User: How can a small helical binder cover a site that mixes exposed aromatic and aliphatic side chains with polar and basic ones? The target is an HTH domain-containing protein from Bacteroidota.

Target: MTFLEQLHLWQRMSGLIKRKATGPPEEFAKRLGLKRTALFRHLETLRSMGADIRYCRERQSYFFETDFEFRI

Starting binder: DEEDEELDEFFALLEAFLNGPDDDDDEAAAIMHKLMKGLKKALKSEEGIRKAHKMLAKHAGPEIAARVLKNLAKRLGASEKKIKRIEKILKELQ

Modelled complex:
């Protein structure tokens, strides 16, 4: 995966998290074409950039606790 | 000094990643995390901004490279004053 492809991945992840449309971790990773370990690394990188990402078991989705947007 | 060594390591990593072979998704994600940690420091100087732009522009063209650097600087917490400085320098490169 190239540098630019990973930036577009972050934009796609951010959009899904904002809409609370990720599904549980396995489905989110599968939709993105990632192993779970890679997904968790990207989530951690987004967190280091200021995203407060949490998971809601009832909705089965990641969500932003505070507004965040990543756009290229 | 230690800061110069960190910048040399950052640009070496950036070049290797931009030019390198297909990394697996876990390795690529780890490299991107390291690059984001170092990018804020690399963008502190005009030299760092110009060098980062040159490397990205080789792969994405000058307009995309400038947009990417500006947007990443914003996400990494750069002040509005620094963003304007980055924009000015990158505009001179186009």
């Amino acid at each position: 995966m190239t540098f630019l492809e990973q930036l577009h991945l972050w934009q796609r992840m951010s959009g899904l998290i904002k809409r609370k449309a990720t599904g549980p971790p396995e489905e989110f990773a599968k939709r993105l074409g990632l192993k779970r370990t890679a997904l968790f690394r990207h989530l951690e990188t987004l967190r280091s950039m200021g995203a407060d990402i949490r998971y809601c078991r009832e909705r089965q989705s990641y969500f932003f606790e505070t507004d965040f947007e990543f756009r290229i | 000094d230690e800061e110069d060594e960190e910048l040399d390591e950052f640009f070496a990593l950036l070049e290797a990643f931009l030019n390198g072979p297909d990394d697996d998704d876990d390795e690529a994600a780890a490299i991107m995390h390291k690059l984001m940690k170092g990018l804020k420091k690399a963008l502190k100087s005009e030299e760092g901004i110009r060098k980062a732009h040159k490397m990205l522009a080789k792969h994405a063209g000058p307009e995309i490279a400038a947009r990417v650097l500006k947007n990443l600087a914003k996400r990494l917490g750069a002040s509005e004053k620094k963003i304007k400085r980055i924009e000015k320098i990158l505009k001179e490169l186009q």

Advisor: It has to bury the oily groups while leaving the polar ones with partners or water. All structures here are modeled, so every effect on binding is a prediction. Each variant is compared with the baseline, the best design so far. Swaps are always in the binder, and the residues they touch belong to the target.

User: What about A30L with I64E? Ala30 rests on the target's Arg41, while Ile64 has no steady partner.

Advisor: The pair is expected to enhance affinity and becomes the baseline. Leu30 only grazes Arg41, and Glu64 grazes Ile72. Elsewhere, binder Asp26 gains a salt bridge to target Lys35, which may help, but neither swap can be credited alone.

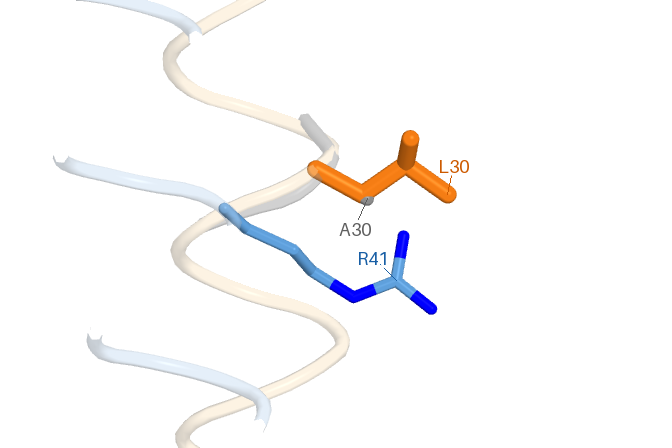
A30L beside target Arg41, with the old side chain gray, the new one orange and target residues blue. Each close-up shows one of several predicted models, with close polar atoms joined by dashes; a bond that most other predictions lack is treated as absent in the text.

User: And L35Y, where leucine lies against Phe3?

Advisor: It is expected to reduce affinity sharply, and no reliable complex emerges. A bulkier ring with a hydroxyl may fit this oily spot poorly.

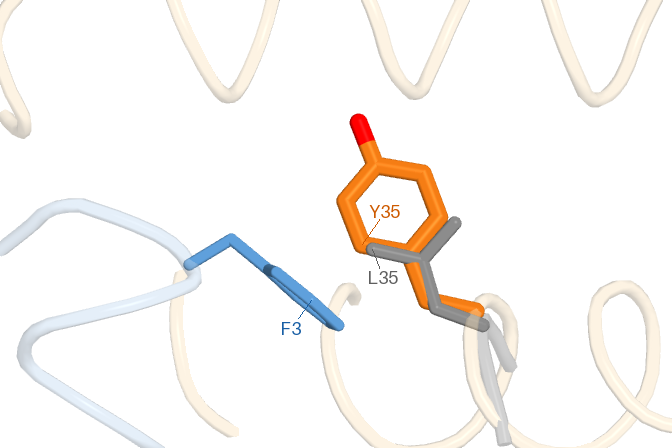
L35Y beside target Phe3.

User: L56M with L72N? Leu56 touches Phe3, and Leu72 touches Leu7 and Phe70.

Advisor: A large reduction in affinity is expected, with the binder's placement uncertain. Polar asparagine among hydrophobic partners is a plausible cause, though methionine could contribute.

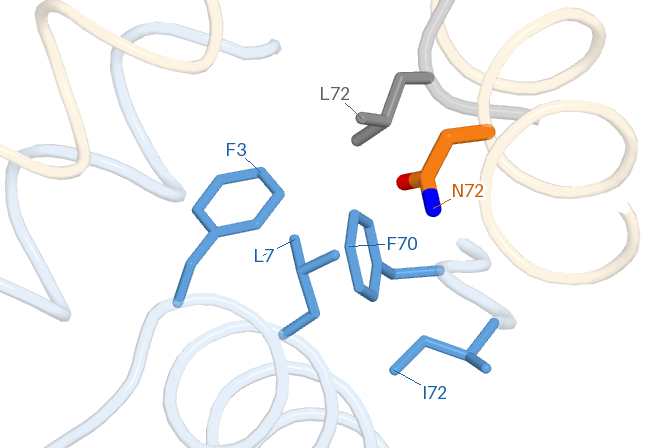
L72N near target Phe3, Leu7, Phe70 and Ile72.

User: Met32 reaches Phe3, Gln6, Leu7 and Trp10. What does M32I do?

Advisor: It is expected to reduce affinity greatly, leaving no dependable pose. Isoleucine branches near the backbone and probably cannot match methionine's flexible reach.

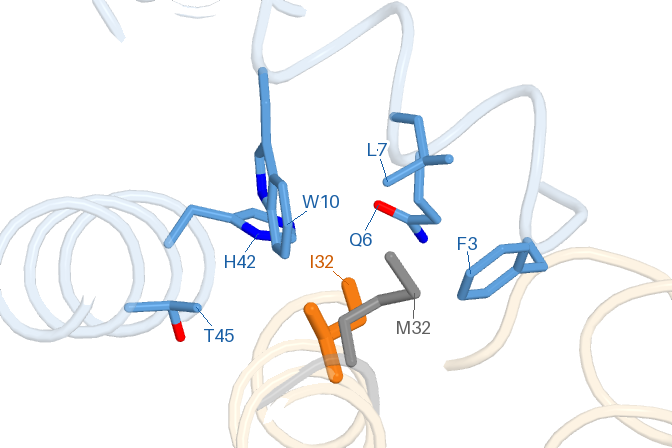
M32I laid onto the earlier design's pose, near target Phe3, Gln6, Leu7 and Trp10.

User: How about D24E, at a loop aspartate that brushes Lys35?

Advisor: Although the charge is kept, affinity is expected to fall steeply, and the docking becomes uncertain. So light a contact does not explain this; the loop's shape may depend on the shorter side chain.

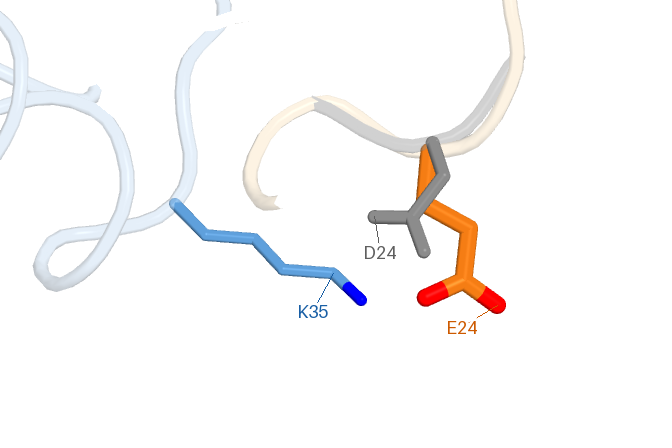
D24E beside target Lys35.

User: Suppose L35Y comes with R75F. Leu35 meets Phe3, while Arg75 lies on Phe68 and Phe70 and hydrogen-bonds to Glu69's backbone.

Advisor: This variant is expected to reduce affinity substantially. Tyr35 touches Phe3, and Phe75 contacts Trp10, Met49, Phe68 and Phe70, but the Glu69 bond and the Asp26 bridge to target Lys35 vanish. Since L35Y fares badly alone, phenylalanine may not be to blame.

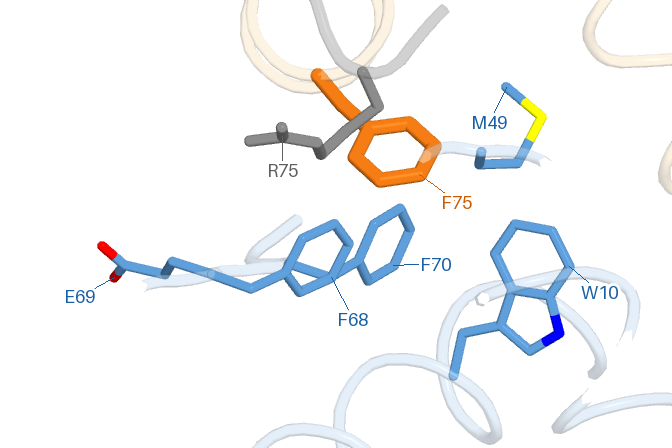
R75F near target Trp10, Met49, Phe68, Glu69 and Phe70.

User: What of F17M? Phe17 sits against Phe3 and Gln6.

Advisor: Enhanced affinity is expected, so Met17 joins the baseline. It keeps the Phe3 contact, and the two backbones now share a hydrogen bond. A slimmer side chain may let the main chains approach.

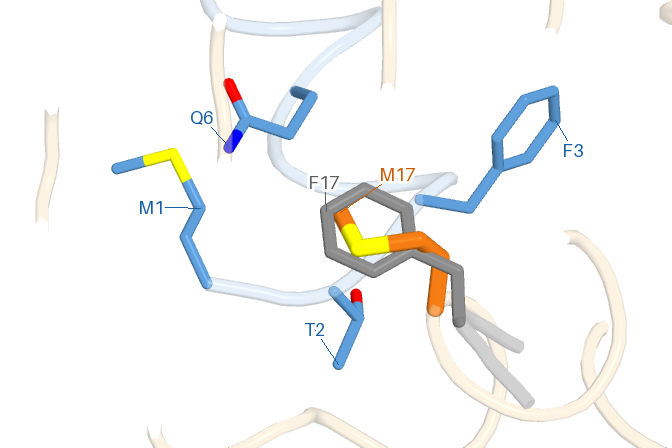
F17M near target Met1, Thr2, Phe3 and Gln6.

User: And E5A, where glutamate makes no lasting contact?

Advisor: That is expected to reduce affinity markedly. Ala5 has no partner either, and binder Leu30 slips off Arg41. The contacts offer little explanation for so large an effect.

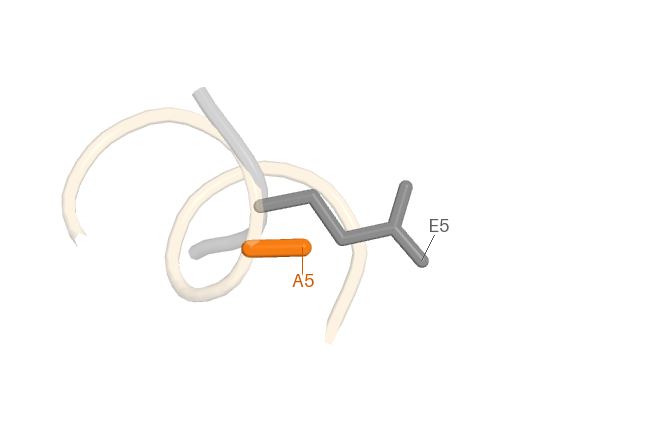
E5A, with no target residue close enough to draw.

User: What about R75N alone, with arginine resting on Phe68 and Phe70?

Advisor: Affinity is expected to stay about level, so the baseline stands. Asn75 keeps Phe70 and hydrogen-bonds to the backbone of target Arg71, perhaps offsetting the lost Phe68 contact.

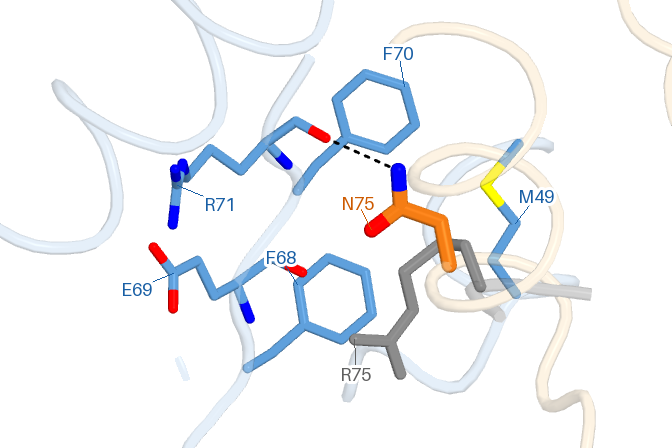
R75N near target Phe68, Glu69, Phe70 and Arg71.

User: L18M, A28T and R67Q together? Leu18 touches Phe3, Ala28 skims Gln6, and Arg67 skims Ile72.

Advisor: Little change in affinity is expected, and none is kept. Met18 adds Leu4 and Thr28 settles on Gln6, but Gln67 has no steady partner and binder Met32 loses Leu7. Gains and losses may cancel.

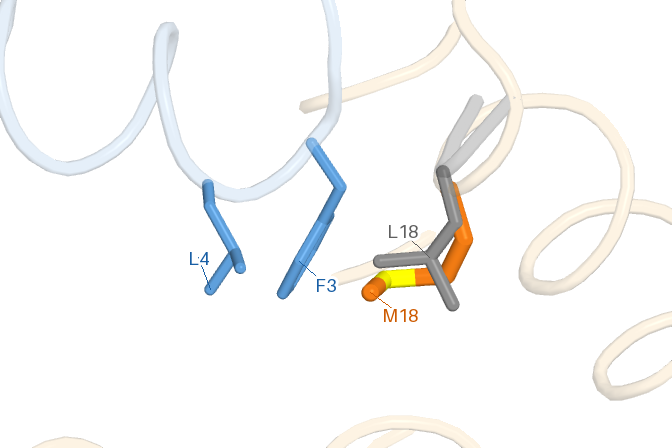
L18M beside target Phe3 and Leu4.

User: His33 touches Thr45 and hydrogen-bonds to it. How does H33A fare?

Advisor: It is expected to enhance affinity and enters the baseline. Ala33 still touches Thr45, and binder Asp25 gains contact with Lys35. Removing bulk may seat the helix better, outweighing the lost bond.

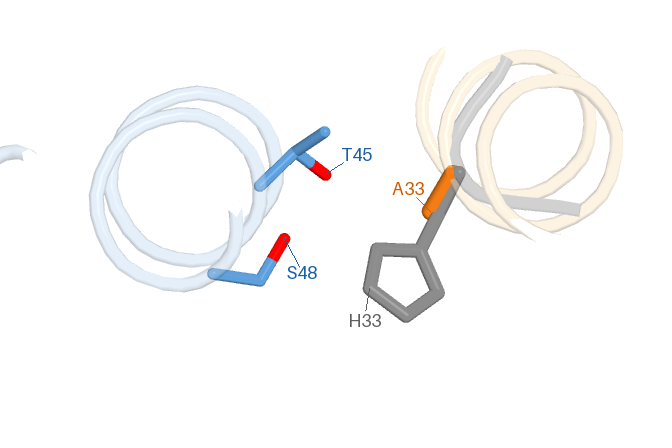
H33A near target Thr45 and Ser48.

User: And K74I, at a lysine with no steady partner?

Advisor: Affinity is expected to be essentially unchanged, and the swap is set aside. Ile74 finds no partner either, which probably explains why.

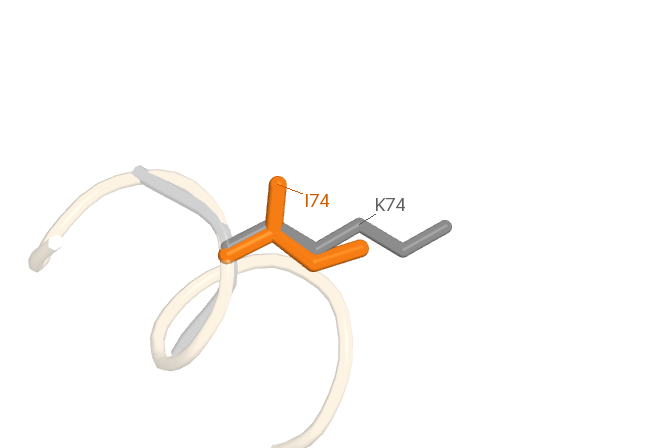
K74I, with no target residue within drawing distance.

User: What about A29Y, E64Q and R67Y? Ala29 faces Arg41 and His42, Glu64 grazes Ile72, and Arg67 hydrogen-bonds to Ile72's backbone.

Advisor: Together they are expected to reduce affinity severely, and no trustworthy pose appears. Tyr29 may crowd the target helix, but the other swaps could share responsibility.

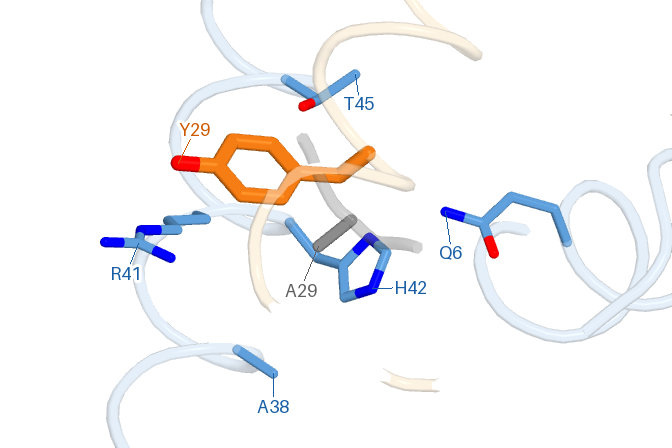
A29Y near target Ala38, Arg41, His42 and Thr45.

User: How about A28E, K74I and R75N? Ala28 skims Gln6, Lys74 is unpartnered, and Arg75 touches Phe68, Phe70 and Glu69's backbone.

Advisor: The combination is expected to enhance affinity, and all three enter the baseline. Glu28 hydrogen-bonds to Gln6, Ile74 leans on target Arg71, and Asn75 touches Phe70 and bonds to Arg71's backbone. Binder Asp26 switches its salt bridge from Lys35 to Arg41. K74I and R75N each look neutral alone, so the gain could come from Glu28 or from cooperation.

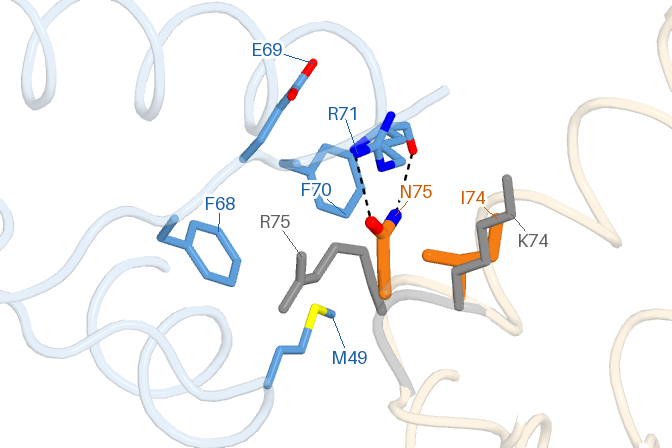
R75N and K74I near target Glu69, Phe70 and Arg71.

User: D25R, L56Y and N75R? Asp25 touches Leu34, Lys35 and Ala38, Leu56 meets Phe3, and Asn75 meets Phe70 and Arg71.

Advisor: Expect a large reduction in affinity, with no convincing bound arrangement. Arg25 might repel Lys35, and Tyr56 might crowd Phe3. Arg75 is a weaker suspect, since earlier baselines carry it.

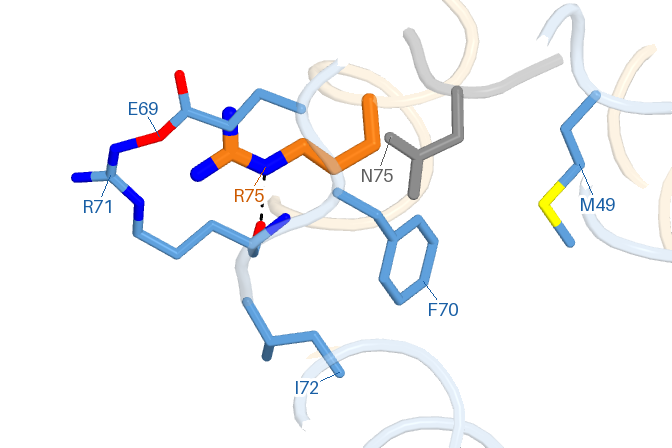
N75R near target Phe70, Arg71 and Ile72.

User: What does A29I do, where alanine nestles against Ala38, Arg41 and His42?

Advisor: It is expected to reduce affinity considerably. Ile29 keeps those partners, but binder Asp24 and Asp25 lose their salt bridge and backbone hydrogen bond to Lys35. The added bulk probably shifts the helix.

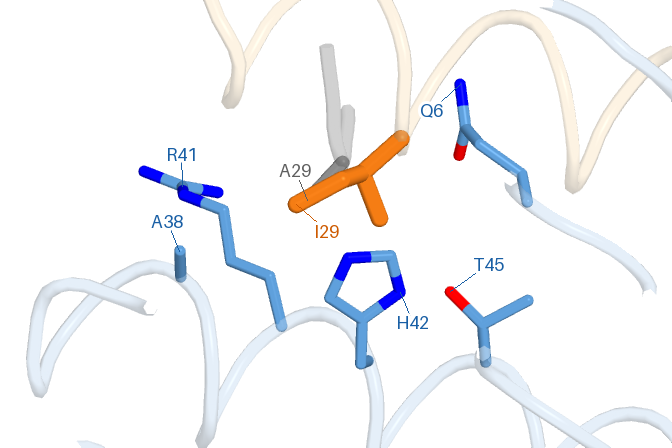
A29I near target Ala38, Arg41 and His42.

User: And E28Q, A29G and N71D? Glu28 bonds to Gln6, Ala29 meets Ala38, Arg41 and His42, and binder Asn71 touches target Arg71 and bonds to Ile72's backbone.

Advisor: A steep drop in affinity is expected. Gln28 bonds to Gln6 and Met1's backbone, Gly29 trades alanine's packing for a backbone bond to Thr45, and Asp71 merely touches Ile72. Binder Asp25 also leaves Lys35. Glycine may underfill the space or loosen the helix, though its effect is not isolated.

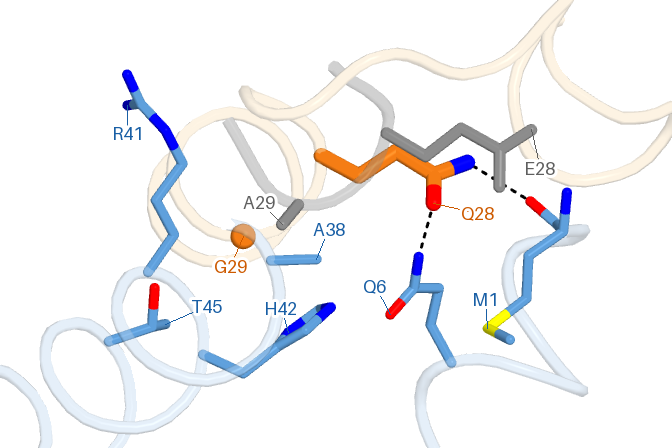
A29G and E28Q near target Met1, Gln6, Arg41, His42 and Thr45.

User: What about P21Y with A29Q? Pro21 brushes Met1 and Thr2, and Ala29 sits against Ala38, Arg41 and His42.

Advisor: This pair is expected to reduce affinity strongly. Tyr21 only brushes Met1, while Gln29 keeps alanine's partners and hydrogen-bonds to His42. The same bonds to Lys35 disappear as with A29I, suggesting crowding, though losing the loop proline may also matter.

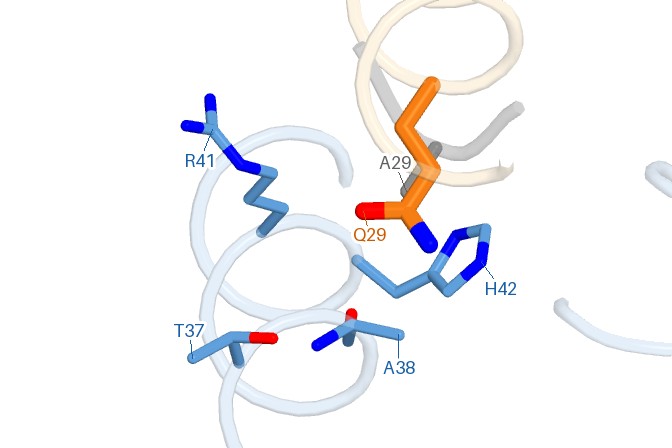
A29Q near target Thr37, Ala38, Arg41 and His42.

User: Which design is best overall, and what does this target want?

Advisor: The best carries F17M, A28E, A30L, H33A, I64E, K74I and R75N. It has a confidently modeled interface and is expected to enhance affinity greatly over the start.

Final binder: DEEDEELDEFFALLEAMLNGPDDDDDEEALIMAKLMKGLKKALKSEEGIRKAHKMLAKHAGPEEAARVLKNLAINLGASEKKIKRIEKILKELQ

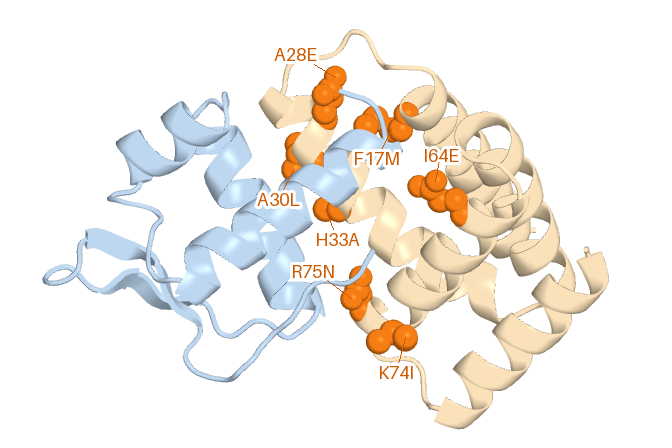
The final complex, with the target pale blue, the binder pale orange and side chains that differ from the start as orange spheres.

The predictions favor a hydrophobic cradle for target Phe3, built from binder Leu14, Met17, Leu18, Met32, Leu35, Met36, Leu56 and Leu72, and extending to target Leu7, Trp10 and Phe70. Leucine and flexible methionine suit it, whereas isoleucine at binder position 32 and tyrosine at 35 are disfavored.

Against the target helix bearing Ala38, Arg41, His42 and Thr45, they favor alanine at binder positions 29 and 33. Every variant replacing Ala29, whether with something larger or smaller, is predicted to bind much more weakly.

Around the rim, they favor binder Asp24, Asp25 and Asp26 facing target Lys35 and Arg41, Glu28 facing target Gln6, and Asn71 and Asn75 bonding to the target's terminal backbone, though few of these are tested singly. They also caution against lengthening binder Asp24, or assuming that a residue without target contacts, such as Glu5, is free to change.